Fitting a nanobody to a gene transfer agent family protein

A binder at this site has to suit three kinds of surface at once: a strand with backbone groups available for hydrogen bonding, helices bearing many nonpolar side chains, and an acidic tail. The target is a gene transfer agent family protein from Alphaproteobacteria, possibly one domain of it, and the binder is a nanobody. All structures and binding effects here are computed, and none has been tested by experiment.

Target sequence: MISVTGFFGDQERAFTLTDDMLLELEAKTGAGVGTIFQRLTAQAFGLADLVEVIRLGLIGGGCNPQEAERLVNAYARNRPISEILPLATTILAARWLGTEEVQHAD

Starting nanobody: QVQLVETGGGLVQPGGSLKLSCAASGSDFSEIFQGWYRQAPGKQRELVATMFDGNYIISEDSVKGRFTISRDNAKNTVYLQMNSLKPEDTAVYYCNAFDLNFWFPKYWGQGTQVTVSS

Numbering is sequential along each chain and follows no antibody scheme. At the start, the nanobody's CDR2 loop runs beside the target's strand at S3 to F7, CDR3 reaches helix residues such as the target's F37 and W96, and the framework meets the tail around the target's E100. Every swap is in the nanobody, and each variant is made from and compared with the best design so far.

What happens with I58V+K106H, in CDR2 and CDR3? The pair is predicted to strengthen binding. Isoleucine 58 lay against the target's T90 and A94, whereas the shorter valine meets A94 and L97, and the nanobody's F52 now reaches the target's T90. Lysine 106 had no lasting contact, and histidine only grazes the target's D106. Closer nonpolar packing may explain the gain, but neither swap can be credited alone. Both are carried forward.

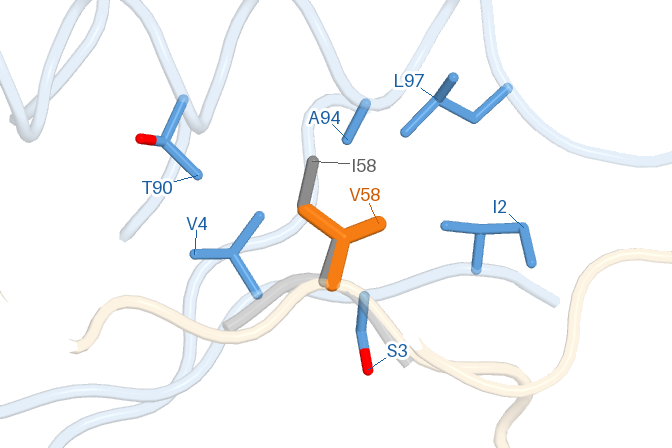
I58V near the target's T90, A94 and L97, with the old side chain in gray, the new one in orange and target residues in blue. Only one of the repeated predictions is pictured each time, with dashes for its possible hydrogen bonds; the text goes by what most predictions agree on, which may be fewer bonds.

Does E31D in CDR1 make a difference? The prediction is essentially unchanged. Neither acidic side chain holds a contact with the target, so shortening it probably matters little. E31 stays.

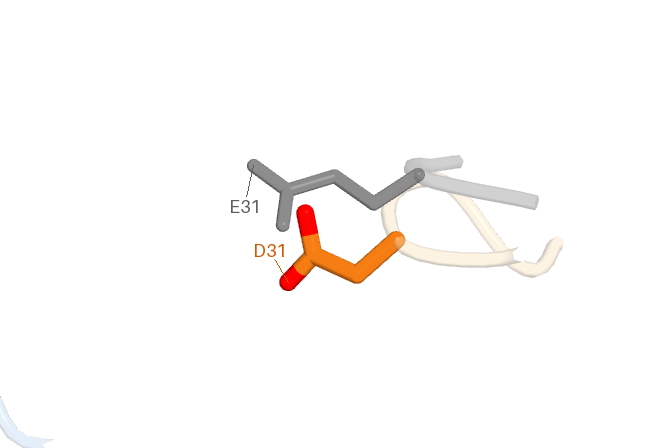
E31D, with no target residue near enough to draw.

How does Y56I+N101E fare? It comes out far behind in the prediction. In CDR2, Y56 rested against the target's G6, P86, L87 and T90 and hydrogen-bonded to the backbone of F7, while N101 in CDR3 only brushed the target's T41. The variant cannot be placed reliably on the target, so there are no new contacts to interpret. It is dropped.

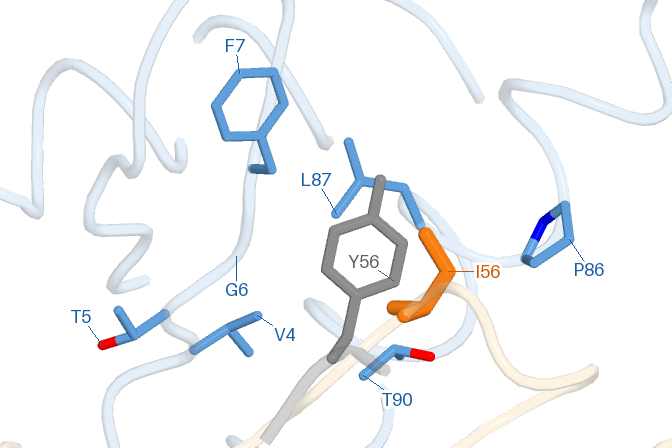
Y56I beside the target's G6, F7, P86, L87 and T90.

And Y56I on its own? It is predicted to weaken binding. Isoleucine makes a backbone hydrogen bond with the target's T5 but loses the tyrosine's packing and its bond to F7. The pose shifts, and the nanobody's F52 leaves the target's T90, A93 and L97 for P86. Tyrosine probably suits this spot because its ring and hydroxyl can engage helix and strand together. Y56 stays.

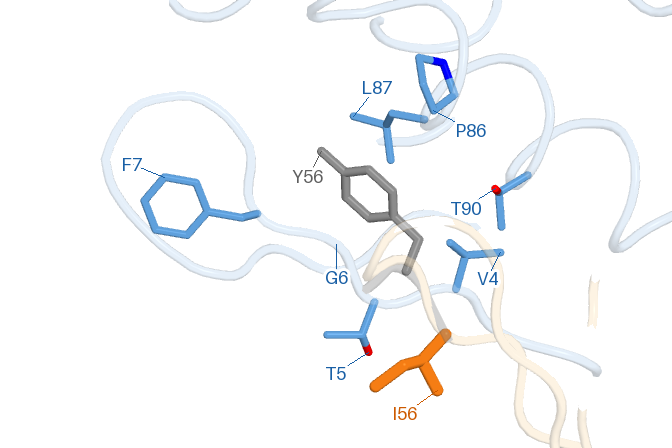
Y56I with the target's V4 to F7, P86, L87 and T90.

What does P105N do in CDR3? The predicted effect is positive. Proline barely reached the target's E100, and asparagine has no consistent contact. Next door, however, the nanobody's H106 now packs against that glutamate, while its W103 leaves the target's W96. Removing proline's backbone constraint may let the loop settle differently. N105 is kept.

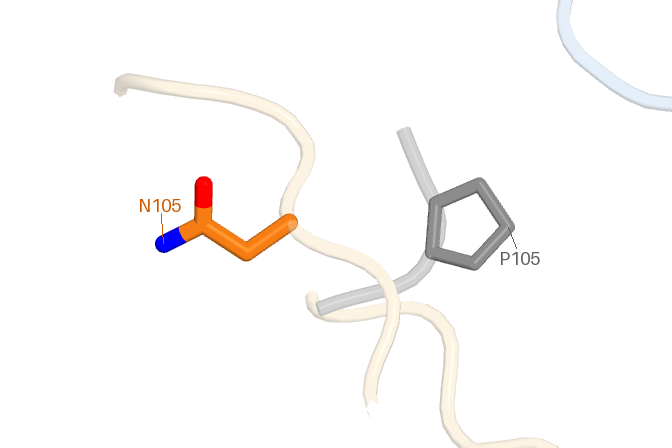
P105N, with the old binder overlaid on the new pose and no target residue within drawing range.

With N105 in place, what is the effect of Y56I? The variant is inferior by the score. Tyrosine here packed against the target's G6, F7, F15 and L87 and bonded to the F7 backbone. Isoleucine instead takes over the backbone bond to the target's T5 from the nanobody's I57, and the nanobody's S59 loses its bond to the target's S3. This suggests that the strand pairing slips out of register. The swap is discarded.

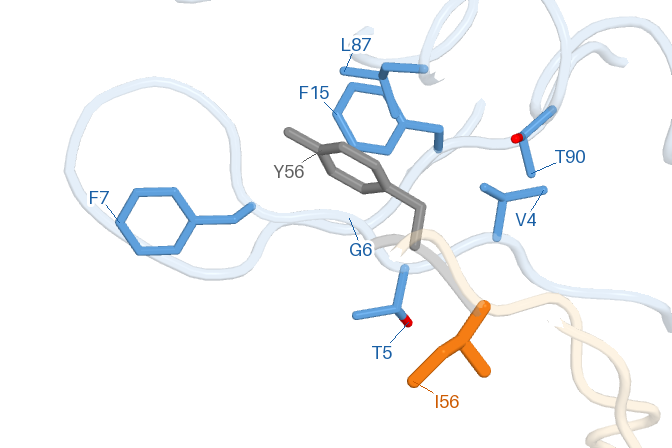
Y56I near the target's T5, G6, F7, F15 and L87.

What follows from T50G in CDR2? It is predicted to destabilize the complex greatly. Threonine only skimmed the target's L97, and glycine makes no lasting contact. The nanobody's F33 and L47 gain packing on that leucine, but its V58 and H106 lose the target's A94 and E100, respectively. So light a direct contact hardly explains the result; flexible glycine may loosen the structure supporting CDR2. T50 remains.

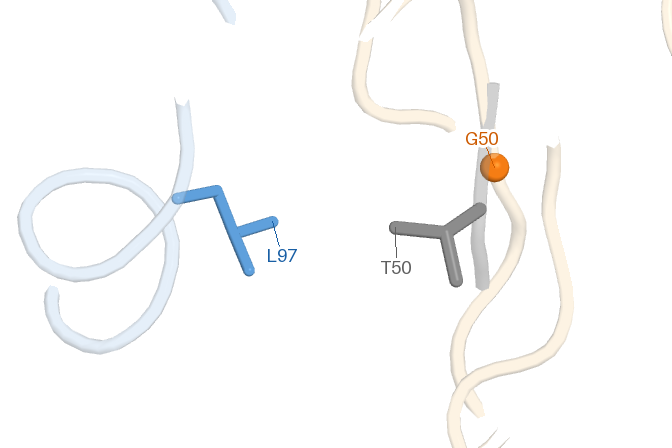
T50G next to the target's L97.

How does L100Q in CDR3 compare? It comes out behind in the prediction. Leucine packed against the target's F37, and glutamine finds no stable partner, although the nanobody's W103 picks up the target's T41, T89 and A93. A polar amide is probably a poorer match for the phenylalanine ring. L100 stays.

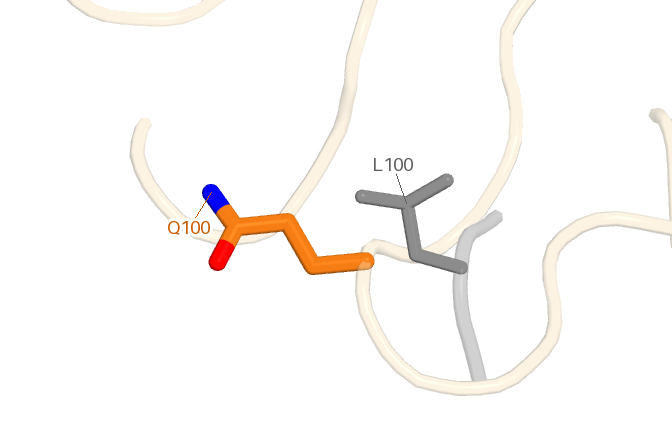
L100Q, with the old binder laid over the new pose and no target residue close enough to show.

What about Y56K? The predicted effect is negative. Like isoleucine, lysine bonds through its backbone to the target's T5 and gives up the tyrosine's contacts with G6, F7, F15 and L87. The nanobody's I57 and S59 again lose their strand bonds. The same pattern from such different side chains suggests that the missing tyrosine is the cause. Y56 is retained.

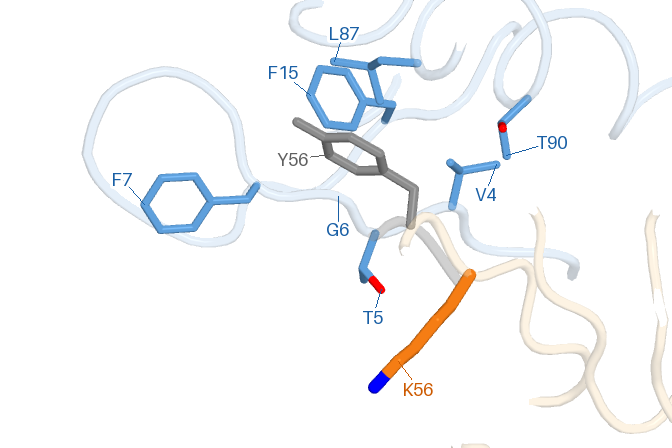
Y56K with the target's T5, G6, F7, F15 and L87.

Where does F52D in CDR2 lead? Binding is predicted to weaken. Phenylalanine lay against the target's P86 and T89, while aspartate hydrogen-bonds to T90, and the nanobody's H106 stops packing on the target's E100. The new bond probably cannot repay the lost ring packing and the cost of stripping water from a charge. F52 stays.

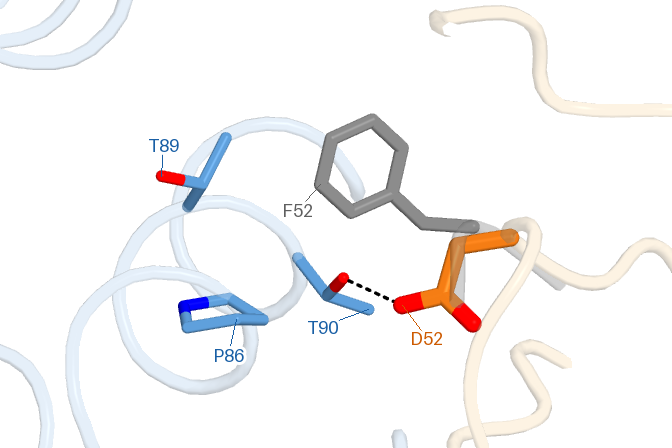
F52D beside the target's P86, T89 and T90.

How does H106Q in CDR3 turn out? It is inferior by the score. Histidine both packed against the target's E100 and hydrogen-bonded to it, whereas glutamine holds no contact. The framework also loses Y37's packing on the target's E100 and L47's backbone bond to the target's G98. The histidine ring may help position the tail in this design, and it is retained.

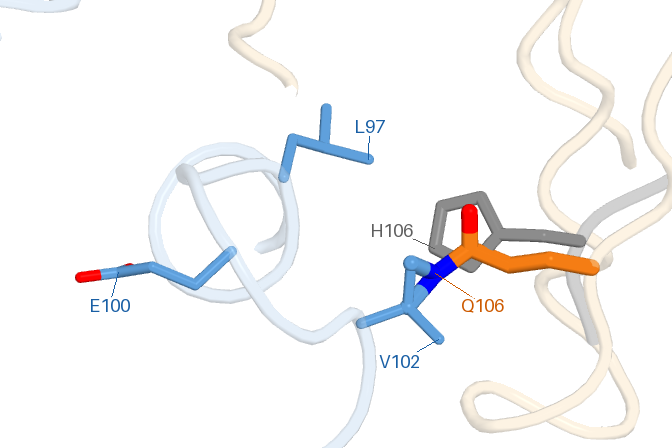
H106Q near the target's L97, E100 and V102.

What comes of W103I in CDR3? It is predicted to stabilize the complex. Tryptophan has no steady contact in the best design so far, while isoleucine packs against the target's F37 and W96. The compact side chain seems to fit these aromatic residues better, enough to offset the loss of the hydrogen bond from the nanobody's H106 to the target's E100. I103 is carried forward.

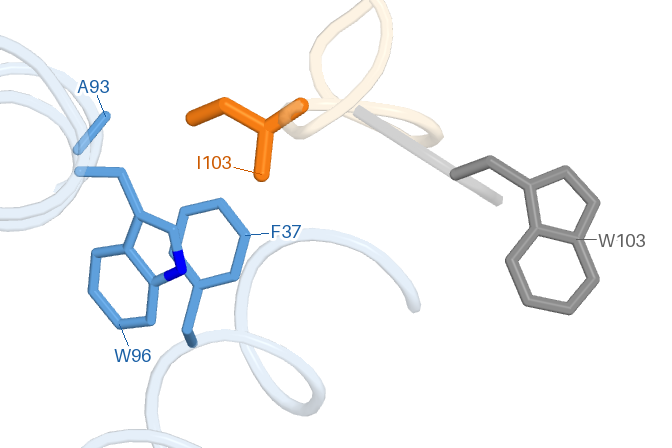
W103I with the target's F37, A93 and W96, the old binder overlaid on the new pose.

What is the result of S59L+N101E, in CDR2 and CDR3? The pair comes out behind in the prediction. Leucine keeps serine's backbone bond to the target's S3, and glutamate loses asparagine's faint touch on the target's T41. The nanobody's F52 leaves the target's T90, A93 and L97, with its F33 taking over T90 and A93. That exchange may be unfavorable, but it cannot be assigned to either swap. Neither is kept.

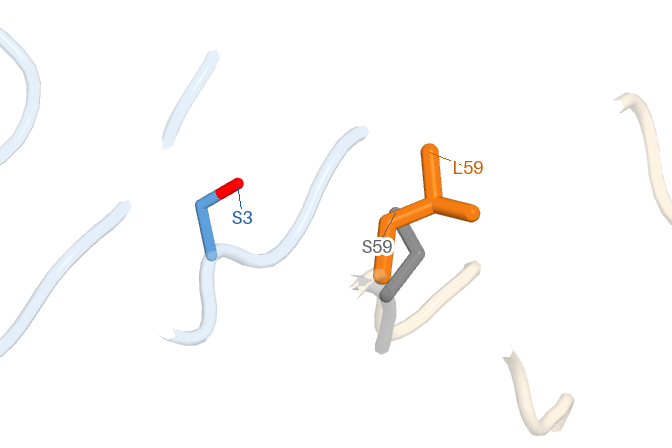
S59L beside the target's S3.

How does Y56I+N101E do now that N105 and I103 are present? It is predicted to weaken binding. Isoleucine trades the tyrosine's contacts with the target's G6, F7, L87 and T90 for the backbone bond to T5, and glutamate grazes T41 as asparagine did. The nanobody's F52 again moves to the target's P86. The resemblance to Y56I alone points toward the lost tyrosine. Both swaps are dropped.

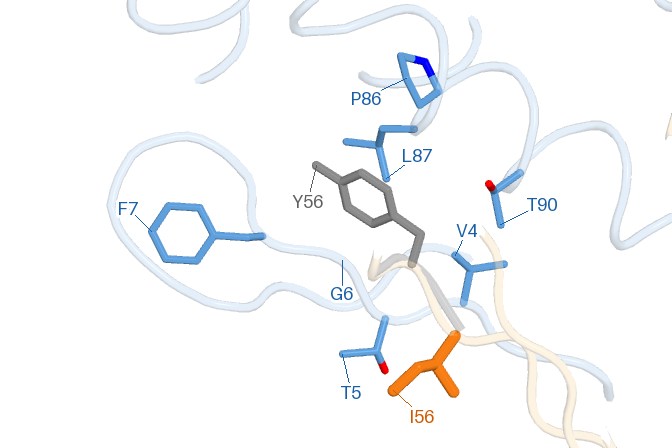
Y56I near the target's T5, G6, F7, L87 and T90.

What happens with S59Y+N101H? The predicted effect is strongly negative. Serine paired with the backbone of the target's S3 and asparagine lightly touched T41, but the variant has no trustworthy pose. A bulky ring might disturb the strand pairing, though no contacts are available to test that idea or separate the swaps. The pair is set aside.

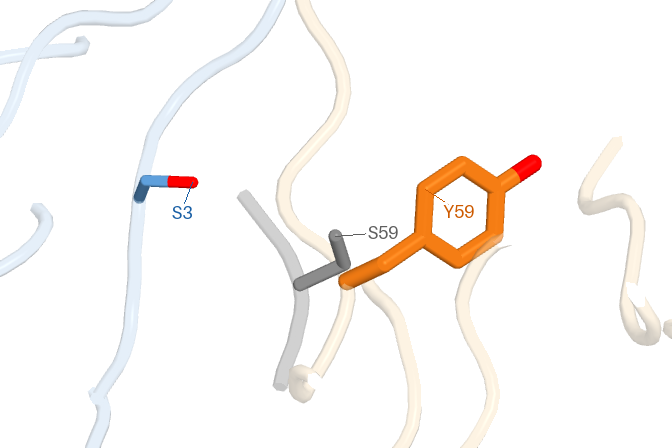
S59Y next to the target's S3.

How does V58L+N101A perform? It is far inferior by the score. Valine met the target's A94 and L97, while leucine keeps A94, gives up L97 and reaches I2 and V4. Alanine loses the slight contact with the target's T41. These changes do not readily explain so large a drop, and either swap could be responsible. V58 and N101 stay.

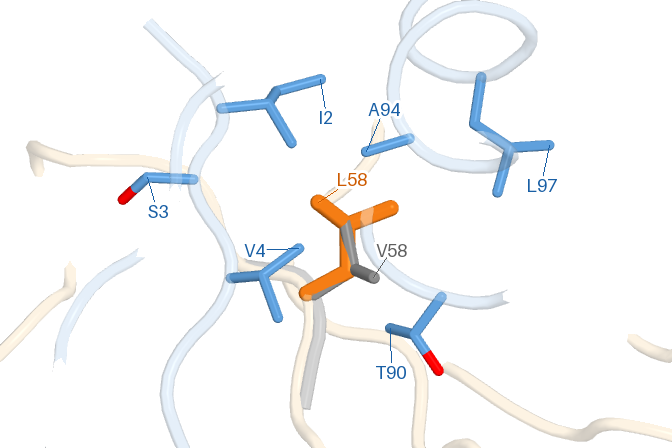
V58L among the target's I2, V4, A94 and L97.

What do the neighboring CDR2 swaps Y56R+I57L bring? They are predicted to weaken binding sharply. Arginine forms a salt bridge with the target's E12 and takes over the T5 backbone bond from position 57, where leucine now packs against the target's I2, V4, T90 and A94. The tyrosine's contacts vanish, and the nanobody's F52 shifts to the target's P86. The new interactions apparently cannot compensate for a rearranged CDR2, and the pair is discarded.

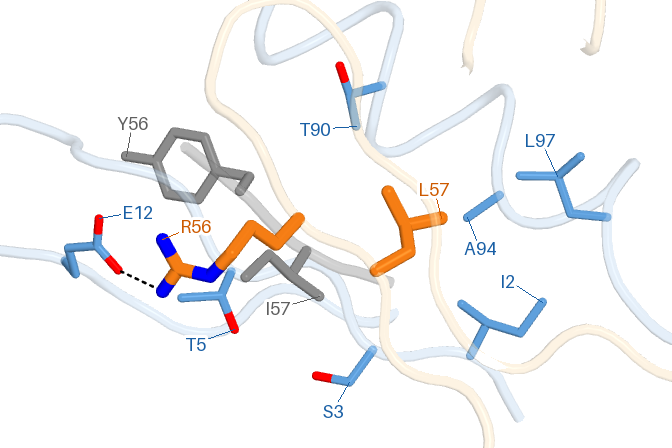
Y56R+I57L with the target's I2, T5, E12, T90 and A94, the old binder overlaid on the new pose.

What does Y56I do alone in the design carrying I103? It comes out far behind in the prediction. The backbone bond to the target's T5 again replaces the tyrosine's packing and its bond to F7, and the nanobody's F52 loses the target's T90, A93 and L97. N101E is therefore not needed for the loss seen when the two were paired. Y56 stays.

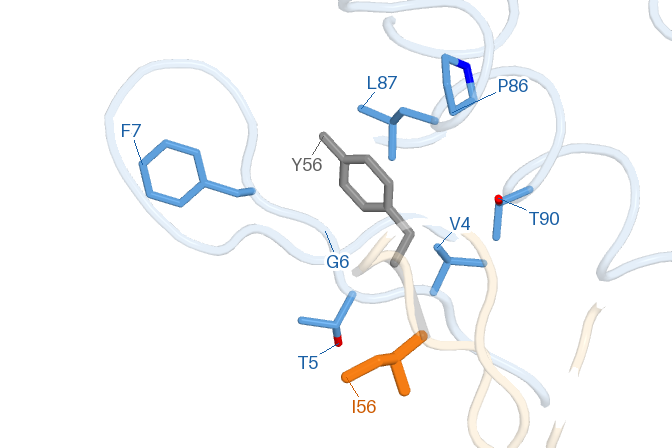
Y56I beside the target's V4 to F7, L87 and T90.

And V58Y+S59M in CDR2? The pair is predicted to destabilize the complex severely. Valine packed against the target's A94 and L97 and serine paired with S3, but the variant yields no dependable pose. Crowding from the larger side chains is plausible, although no contacts confirm it. Neither is kept.

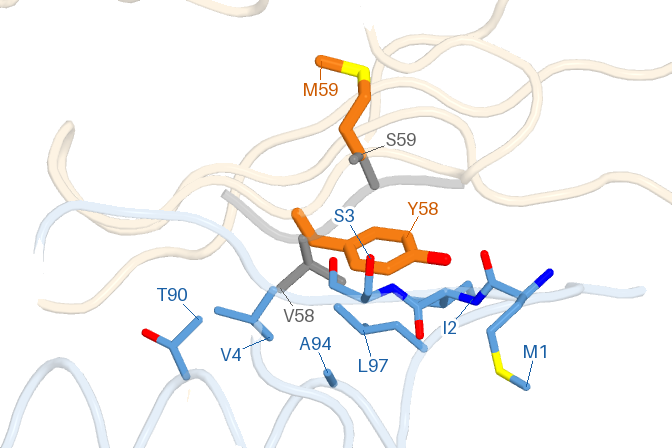
V58Y+S59M near the target's S3, A94 and L97, with the variant laid onto the earlier design's pose.

The best design overall carries I58V+W103I+P105N+K106H. It is predicted to bind far better than the starting nanobody, and its interface is modeled with confidence.

Final nanobody: QVQLVETGGGLVQPGGSLKLSCAASGSDFSEIFQGWYRQAPGKQRELVATMFDGNYIVSEDSVKGRFTISRDNAKNTVYLQMNSLKPEDTAVYYCNAFDLNFIFNHYWGQGTQVTVSS

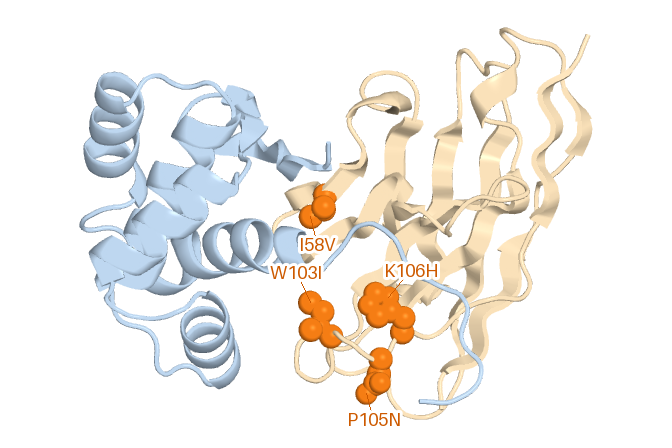
The whole final complex, with the target pale blue, the binder pale orange and side chains that differ from the start as orange spheres.

Along the target's strand, the predictions favor backbone pairing from the nanobody's I57, S59 and D61 to the target's T5, S3 and M1, respectively. The best-supported preference is tyrosine at nanobody position 56, which packs between strand and helix and hydrogen-bonds to the backbone of the target's F7.

On the helices, they favor nonpolar side chains of suitable size: the nanobody's F52 and V58 against the target's T90, A93, A94 and L97, and its L100 and I103 against the patch formed by the target's F37, T41 and W96. The target's tail lies along the nanobody's Y37, Q44, R45, L47 and W108. Nearby in the nanobody, asparagine is preferred to proline at 105 and histidine to glutamine at 106, although neither holds a steady contact in the final model.

The predictions argue against replacing the nanobody's Y56, putting glycine at 50, or introducing aspartate at 52 or glutamine at 100. Larger residues at 58 and 59 also fare poorly, though they appear only in paired swaps. A new hydrogen bond or salt bridge is not favored here when it comes at the expense of established packing.